Stepwise redesign of a three-helix minibinder against a DUF3489 domain-containing protein

The target is a DUF3489 domain-containing protein from Hyphomicrobiales, and the binder is a minibinder of 92 residues.

Target sequence: MRSVESKAERVAAAKTPVKVDEPRAERVTKQERVLTLLSRTDGASIEEMMQATDWQQHSVRGFLAGTVKRKLGFLLTSLKLDDGVRRYRIETRRAR

Starting binder sequence: SQEEMEQATLEWLMEIFRMHLEDMADEDDEEEQEKFGAFMYRHVKALSRKFQIAFRRELIKLFDKEKGKITKSLYNFTVEFIEVIKELIDSN

Predicted starting complex, target first:
């Protein structure tokens, strides 16, 4: 099983003192927050998902690609709004 | 198998890159582009040479498809990244 997070994510996040690795329960909670945001009628932007989790942008994208789409099988869609911000949204039905 | 795992990693990295290009909101943030480049490079470097070559090929295909739709900043970033991966491949 390949790593979900890279060393660069941890180094970039640790320009302040490095915290102990996230407990599994806290990681699961952050993943649930992202899924909740994605389930909203309006979905969520990358920035909103970053703020809800304290994840780097590439970690959010990695979660969308690896966990949301592939492991959980949700249909992930997106739409760019008039303000230029792209919002991601899931359908409750699995893509396959 | 190792080949199946590397193929899945390749597909994962390609999807991340595709999402990056689609979300043009990050194009003016040099720090974010550097973080993204470092993340991608580290994961591609960890692949076998065969899959590094495959990644570069797939990225060129993605770039050809998207180059008329992305900003100049993302265009230049992607061209530079493709060359960085070539140097990685040639150094192995």

The structures and the direction of every binding change described here were computed, and none has been confirmed by measurement.

The first variant carried the mutation I16N. Ile16 sits in the binder's first helix, where in the starting design, the first reference, its side chain lay against the target's Arg61 and Gly62. The mutation is predicted to be damaging, so the starting design remained the reference. No reliable placement was obtained for Asn16, so its contacts cannot be described. A likely reason is polarity: asparagine is shorter and more polar than isoleucine, and offers less nonpolar surface to cover the same patch.

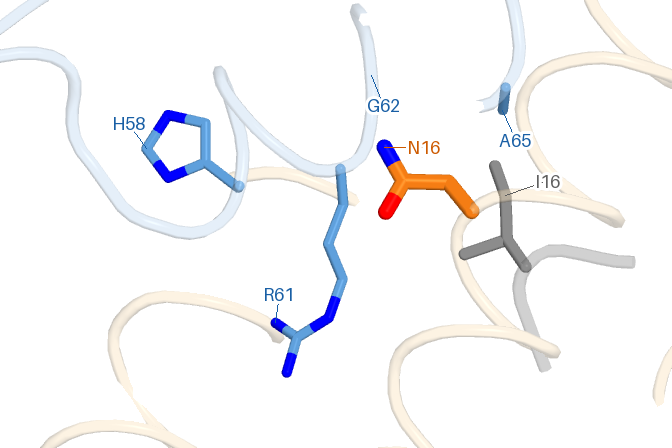
Close-up of I16N, with the old side chain in gray, the new one in orange and the target's residues, including His58, Arg61, Gly62 and Ala65, in blue. Dashes in these pictures mark polar contacts in a single prediction; the text follows the consensus of the predictions, so the two can differ.

The second variant was H20E, again in the first helix. His20 of the reference made only slight contact with the target's Gln57 and Arg61. By the score, the variant was neither superior nor inferior to the reference, which was kept. In the model, Glu20 formed a salt bridge with the target's Arg61, the binder shifted its position, and the backbone of the binder's Ala8 gained a hydrogen bond to the target's Arg70. Opposite charges explain the new salt bridge, but the contacts do not show why it brought no predicted gain.

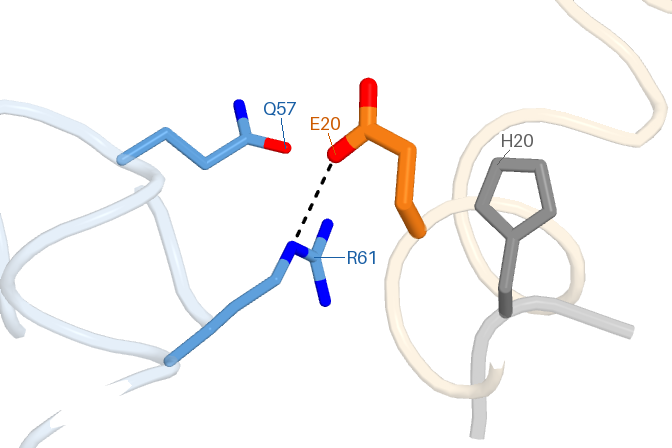
Close-up of H20E, with the target's Gln57 and Arg61 drawn.

Next came M19H. In the reference, Met19 lay against the target's Arg61, Leu64 and Ala65, while its backbone made a hydrogen bond to Arg61. The variant is predicted to bind worse, and the reference did not change. The position of His19 could not be modelled with confidence. Histidine is more polar than methionine, which probably makes it a poorer match for a contact that includes the nonpolar Leu64 and Ala65.

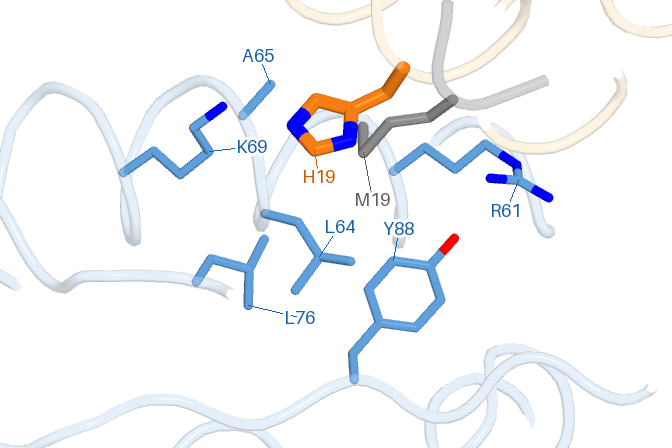
Close-up of M19H, with the target's Arg61, Leu64, Ala65, Lys69, Leu76 and Tyr88 drawn.

The fourth variant, R42I, changed the second helix. Arg42 had no lasting contact with the target in the reference. The mutation is predicted to be tolerated, with no real change in binding, and it was not carried forward. Ile42 came just within reach of the target's Glu9, and the modelled position of the binder moved. Since the arginine was not engaged with the target, its removal probably cost little.

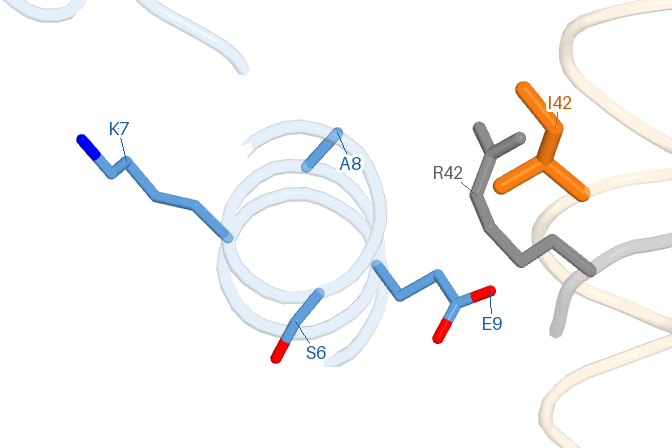
Close-up of R42I, with the target's Ser6, Lys7, Ala8 and Glu9 drawn.

E32N also altered the second helix. Glu32 of the reference rested against the target's Gln57. Predicted binding stayed about level, and the reference was retained. The model gave no dependable position for Asn32, so it is unclear whether the contact with Gln57 survived. The result suggests that neither the negative charge nor the full length of glutamate is essential here.

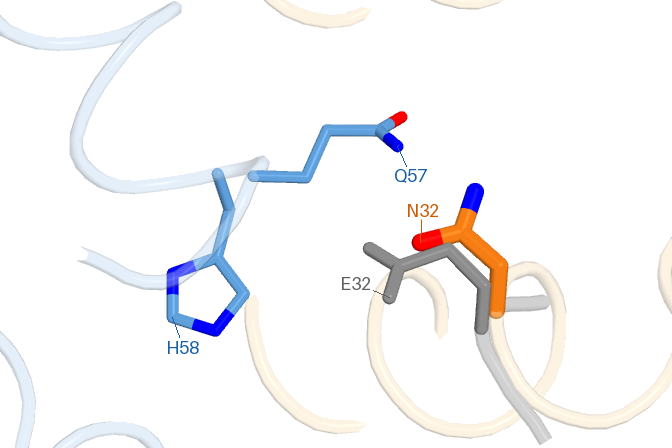
Close-up of E32N, with the variant laid onto the earlier design's pose and the target's Gln57 and His58 drawn.

In the sixth variant, F39N, the mutation replaced an aromatic residue of the second helix. Phe39 stacked its bulk against the target's His58 in the reference. The variant underperforms in silico, and the reference stood. Asn39 could not be placed reliably. Asparagine is small and polar and has no aromatic ring, so it probably cannot replace the broad nonpolar surface that phenylalanine presented to the histidine.

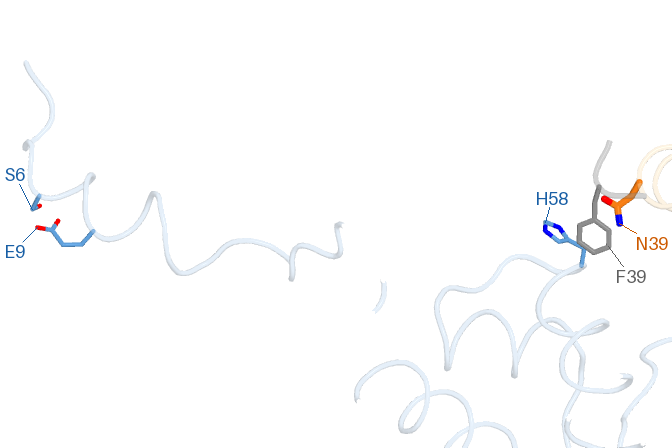
Close-up of F39N, with the target's Ser6, Glu9 and His58 drawn.

The seventh variant was E22Y, in the first helix. In the reference, the backbone of Glu22 made a hydrogen bond to the target's Arg86; the side chain itself had no listed contact. The mutation is expected to hurt binding, and the reference was left as it was. Tyr22 had no trustworthy modelled position. One possible reason is charge: tyrosine removes a negative charge from the neighborhood of a positively charged arginine.

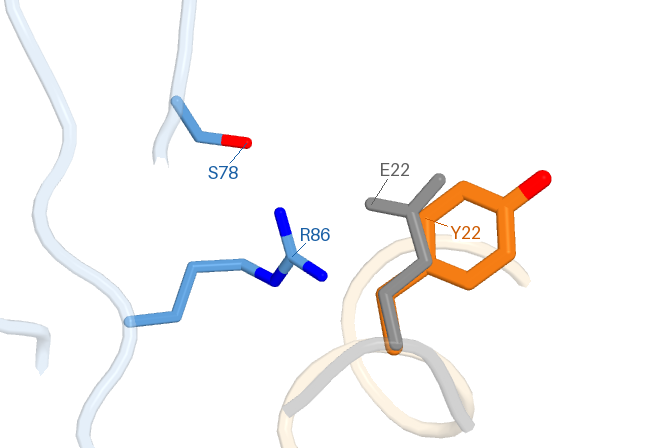
Close-up of E22Y, with the target's Ser78 and Arg86 drawn.

F39Y returned to the second helix, where Phe39 of the reference lay against the target's His58. The variant scored on a par with the reference, which was not replaced. Tyr39 kept the contact with His58, and the binder's Asp23 also came to lie against the target's Arg86. Tyrosine retains an aromatic ring of similar size, which probably explains why the change was tolerated.

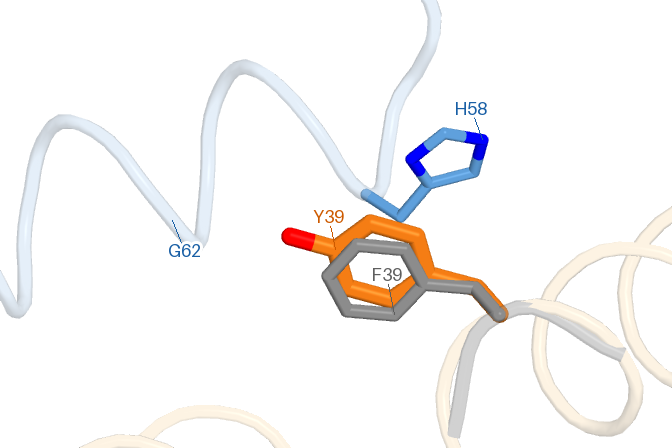
Close-up of F39Y, with the old binder laid onto the new pose and the target's His58 and Gly62 drawn.

The ninth variant, E32Q, changed the glutamate that rested against the target's Gln57. It is predicted to be tolerated, with binding essentially unaltered, so the reference stayed in place. Gln32 was not positioned confidently. Glutamine is close to glutamate in size but lacks its charge, so the result again suggests that a negative charge is not required at this position.

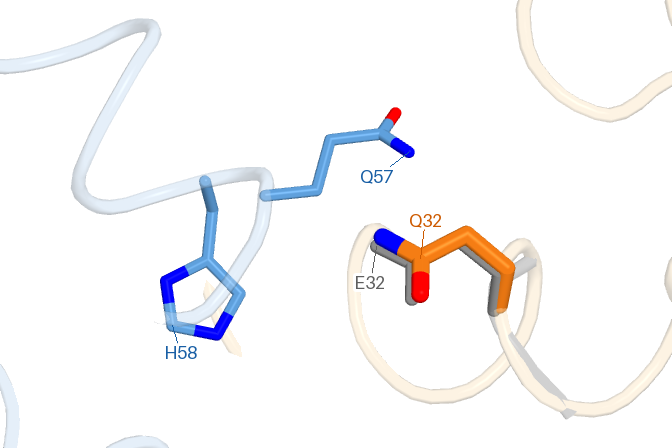
Close-up of E32Q, with the variant laid onto the earlier design's pose and the target's Gln57 and His58 drawn.

The tenth variant was H20F. His20, in the first helix of the reference, made only slight contact with the target's Gln57 and Arg61. By a wide margin, the variant is predicted to bind better, and H20F became part of the new reference. Phe20 lay firmly against Arg61. The binder also shifted, and its Glu22 and Asp23 each formed a salt bridge with the target's Arg86. The larger nonpolar ring probably covers Arg61 better than histidine did, although its share of the gain cannot be separated from that of the new salt bridges.

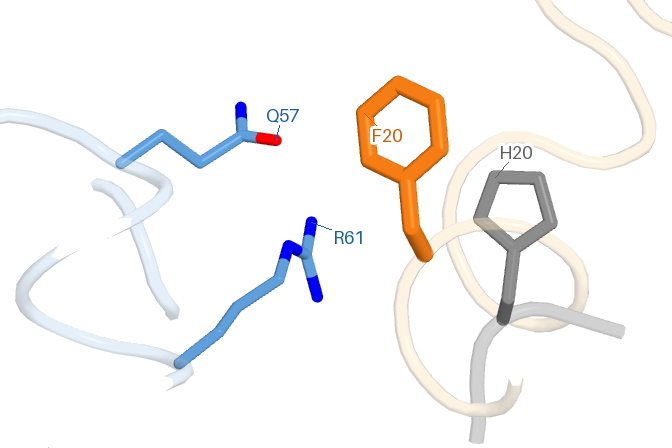
Close-up of H20F, with the target's Gln57 and Arg61 drawn.

E27K was then made on the H20F design. Glu27 lies in the loop after the first helix and had no lasting contact with the target. The mutation is predicted to be advantageous, and it was carried forward, giving a reference with H20F and E27K. Lys27 had no steady contact either, and the salt bridge between the binder's Asp23 and the target's Arg86 was absent from the new model. The contacts therefore do not explain the improvement.

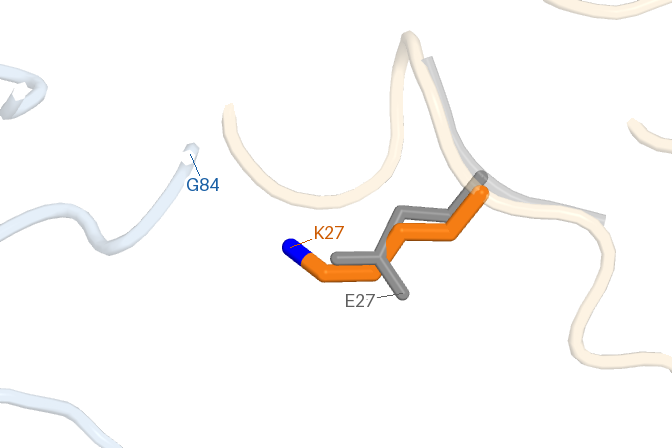
Close-up of E27K, with the target's Gly84 drawn.

With I16V, the mutation fell on the first-helix isoleucine that lay against the target's Arg61 and Gly62. The variant matched the reference in silico, without displacing it. Val16 kept its contact with Arg61, but not the one listed with Gly62. The binder's Asp23 regained its salt bridge with the target's Arg86, while Met19 lost its packing against Arg61. Valine is slightly smaller than isoleucine but equally nonpolar, which probably accounts for the tolerance.

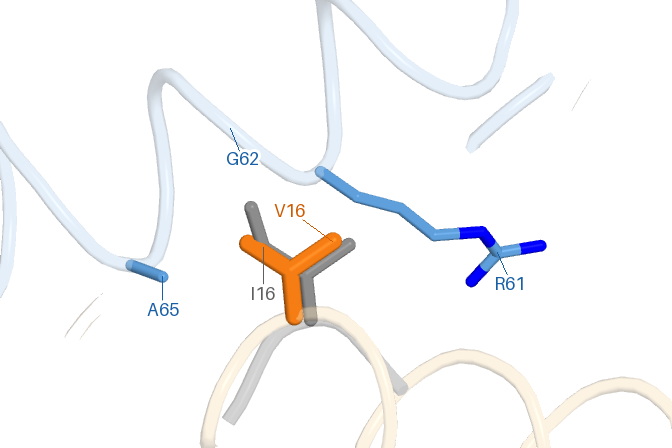
Close-up of I16V, with the target's Arg61, Gly62 and Ala65 drawn.

S1N changed the first residue of the binder, in the loop before the first helix. Ser1 had no steady contact with the target. No meaningful change in binding is predicted, and the mutation was not kept. Asn1 had no steady contact either. A swap of one small polar residue for another, away from the target, would be expected to matter little.

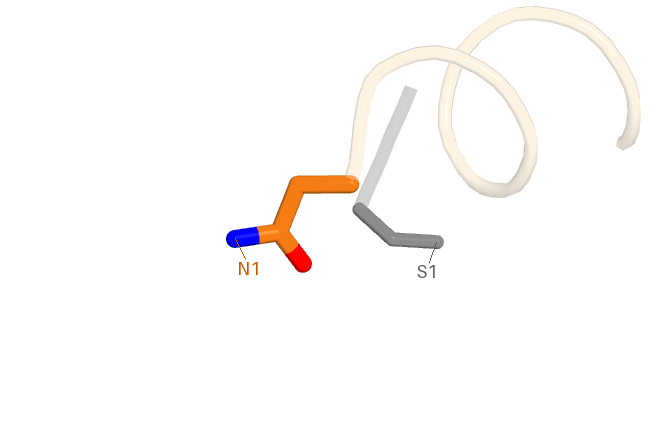
Close-up of S1N, where no target residue is close enough to be drawn.

The fourteenth variant carried F36L. Phe36, in the second helix, only grazed the target's His58 in the reference. The variant outperforms the reference in silico, so the new reference held H20F, E27K and F36L. Leu36 touched His58 just as lightly. The differences lay elsewhere: the binder's Phe20 now also packed against the target's Gln57, and its Lys35 formed a hydrogen bond to Gln56. The smaller leucine may let the neighboring residues settle better against the target.

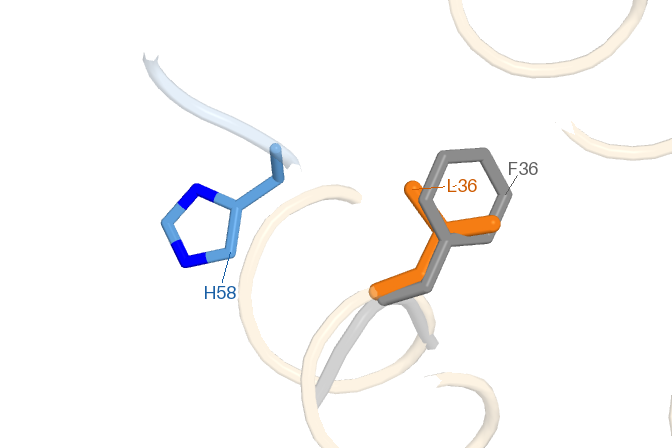
Close-up of F36L, with the target's His58 drawn.

L36Y altered the same position, where Leu36 made slight contact with the target's His58. The variant is inferior by the score, and by a large amount; leucine was kept. Tyr36 still met His58 only at the edge, but the binder shifted, and both the contact of Phe20 with Gln57 and the hydrogen bond of Lys35 to Gln56 disappeared. The bulk of tyrosine is a likely cause, since it is much larger than leucine.

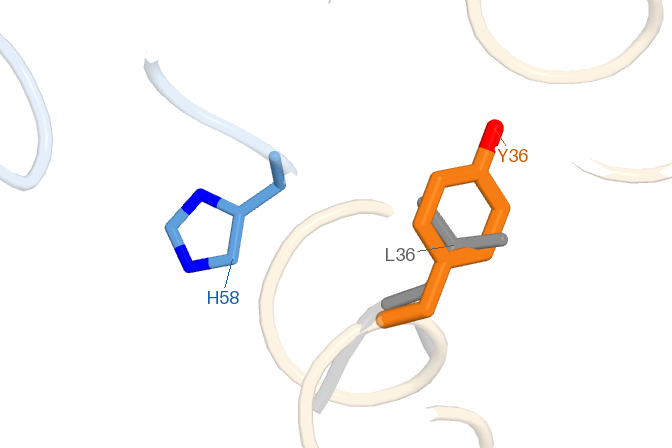
Close-up of L36Y, with the old binder laid onto the new pose and the target's His58 drawn.

The next mutation was F39T, at the second-helix phenylalanine that lay against the target's His58. It is predicted to be damaging, and the reference was unchanged. Thr39 still lay against His58 and even formed a hydrogen bond to it, but the binder's Phe20 lost its contact with the target's Gln57. Threonine is much smaller and has no ring, so the added hydrogen bond probably did not make up for the lost aromatic surface.

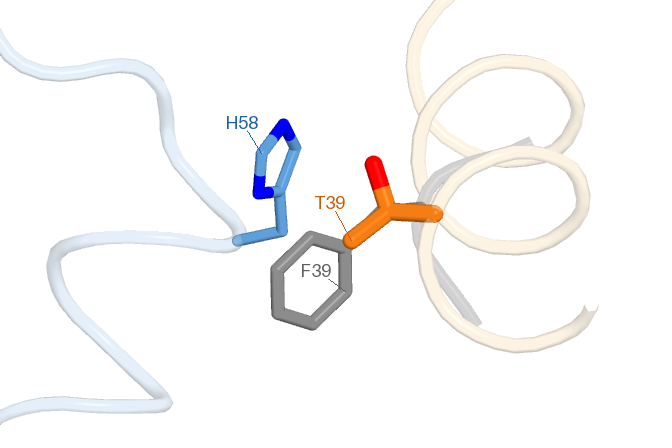
Close-up of F39T, with the target's His58 drawn.

L36M replaced the leucine that lightly touched the target's His58. The variant came out level with the reference, and leucine stayed. Met36 made a fuller contact with His58, and the position of the binder shifted. Methionine is nonpolar and flexible, which probably lets it fit where leucine does, but the fuller contact brought no predicted gain.

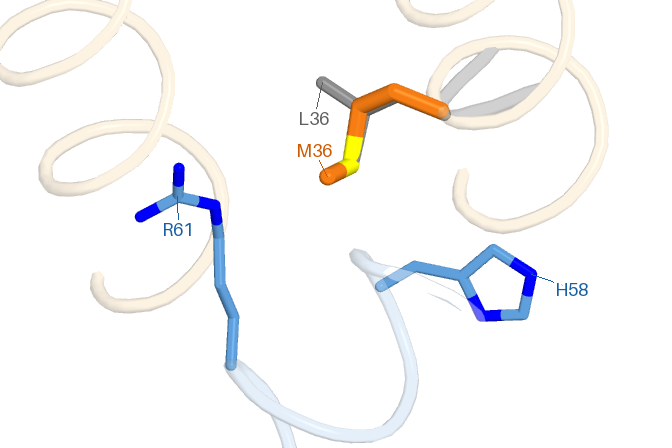
Close-up of L36M, with the old binder laid onto the new pose and the target's His58 and Arg61 drawn.

The eighteenth variant was M19Q. In the reference, Met19 of the first helix lay against the target's Arg61, Leu64 and Tyr88. The mutation is expected to weaken binding, and it was not adopted. Gln19 both packed against Arg61 and formed a hydrogen bond to it. The binder also shifted, with Asp23 gaining a hydrogen bond to the target's Tyr88 and Glu32 one to Gln57, while Phe20 lost its packing against Arg61. The new hydrogen bonds probably did not repay the loss of nonpolar contact, including that with Leu64.

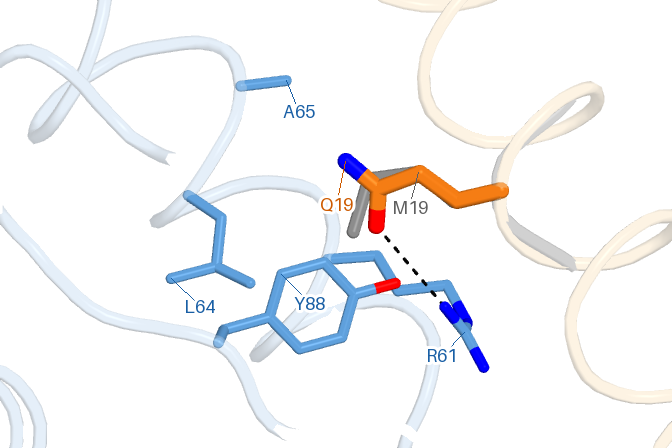
Close-up of M19Q, with the old binder laid onto the new pose and the target's Arg61, Leu64, Ala65 and Tyr88 drawn.

That was the last variant, and the best design overall is the one with H20F, E27K and F36L. It is predicted to bind far better than the starting design.

Final binder sequence: SQEEMEQATLEWLMEIFRMFLEDMADKDDEEEQEKLGAFMYRHVKALSRKFQIAFRRELIKLFDKEKGKITKSLYNFTVEFIEVIKELIDSN

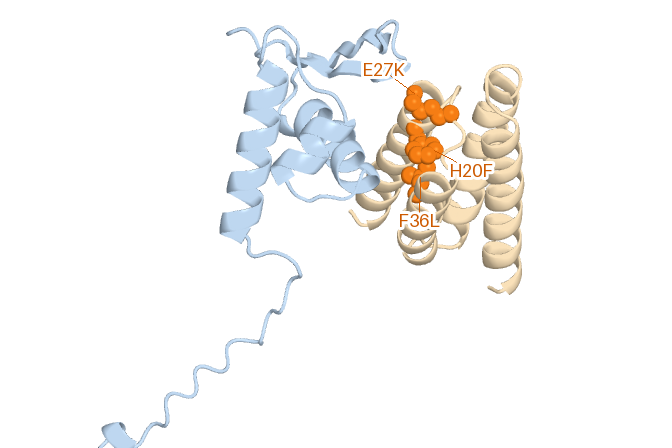
The whole final complex, with the target in pale blue, the binder in pale orange and the side chains that differ from the start shown as orange spheres.

The predictions favor a binder whose first helix presents nonpolar side chains to the target around Arg61, Gly62 and Leu64. Position 16 suits a branched nonpolar residue: isoleucine and valine scored alike, and asparagine was worse. Position 19 favors methionine, since histidine and glutamine both lowered the score, the latter despite a new hydrogen bond. At position 20, phenylalanine was far better than histidine, whereas glutamate gave no gain even with a salt bridge to Arg61.

The second helix needs an aromatic residue at position 39 to meet the target's His58. Phenylalanine and tyrosine were equivalent there, and asparagine and threonine were worse. Position 36 favors a flexible nonpolar residue, leucine or methionine, over the bulkier phenylalanine and, above all, tyrosine. Position 32 is permissive, as glutamate, asparagine and glutamine scored about the same.

The target's site is also rich in positive charge, and the final model pairs it with acidic binder residues: Glu11 with Arg70, Glu15 with Lys69, Glu22 with Arg86, and Asp23 with both Arg61 and Arg86. Of these, only Glu22 was tested, and tyrosine was worse there; the others are reasonable to keep, but their value is not established. The same holds for Trp12, which lies against Gly62 and Ala65 and hydrogen-bonds to the backbone of Gly62. Lys27 is a reminder that charge matching is not the whole story: it was favored over glutamate although it sits near the target's Lys80 in the final model, where it also hydrogen-bonds to the backbone of Gly84.

What the predictions advise against is placing polar side chains at positions 16 and 19, giving up the aromatic ring at position 39, and crowding position 36 with a large ring. They also caution against counting contacts as gains in themselves, because several variants acquired a hydrogen bond or salt bridge without any predicted improvement.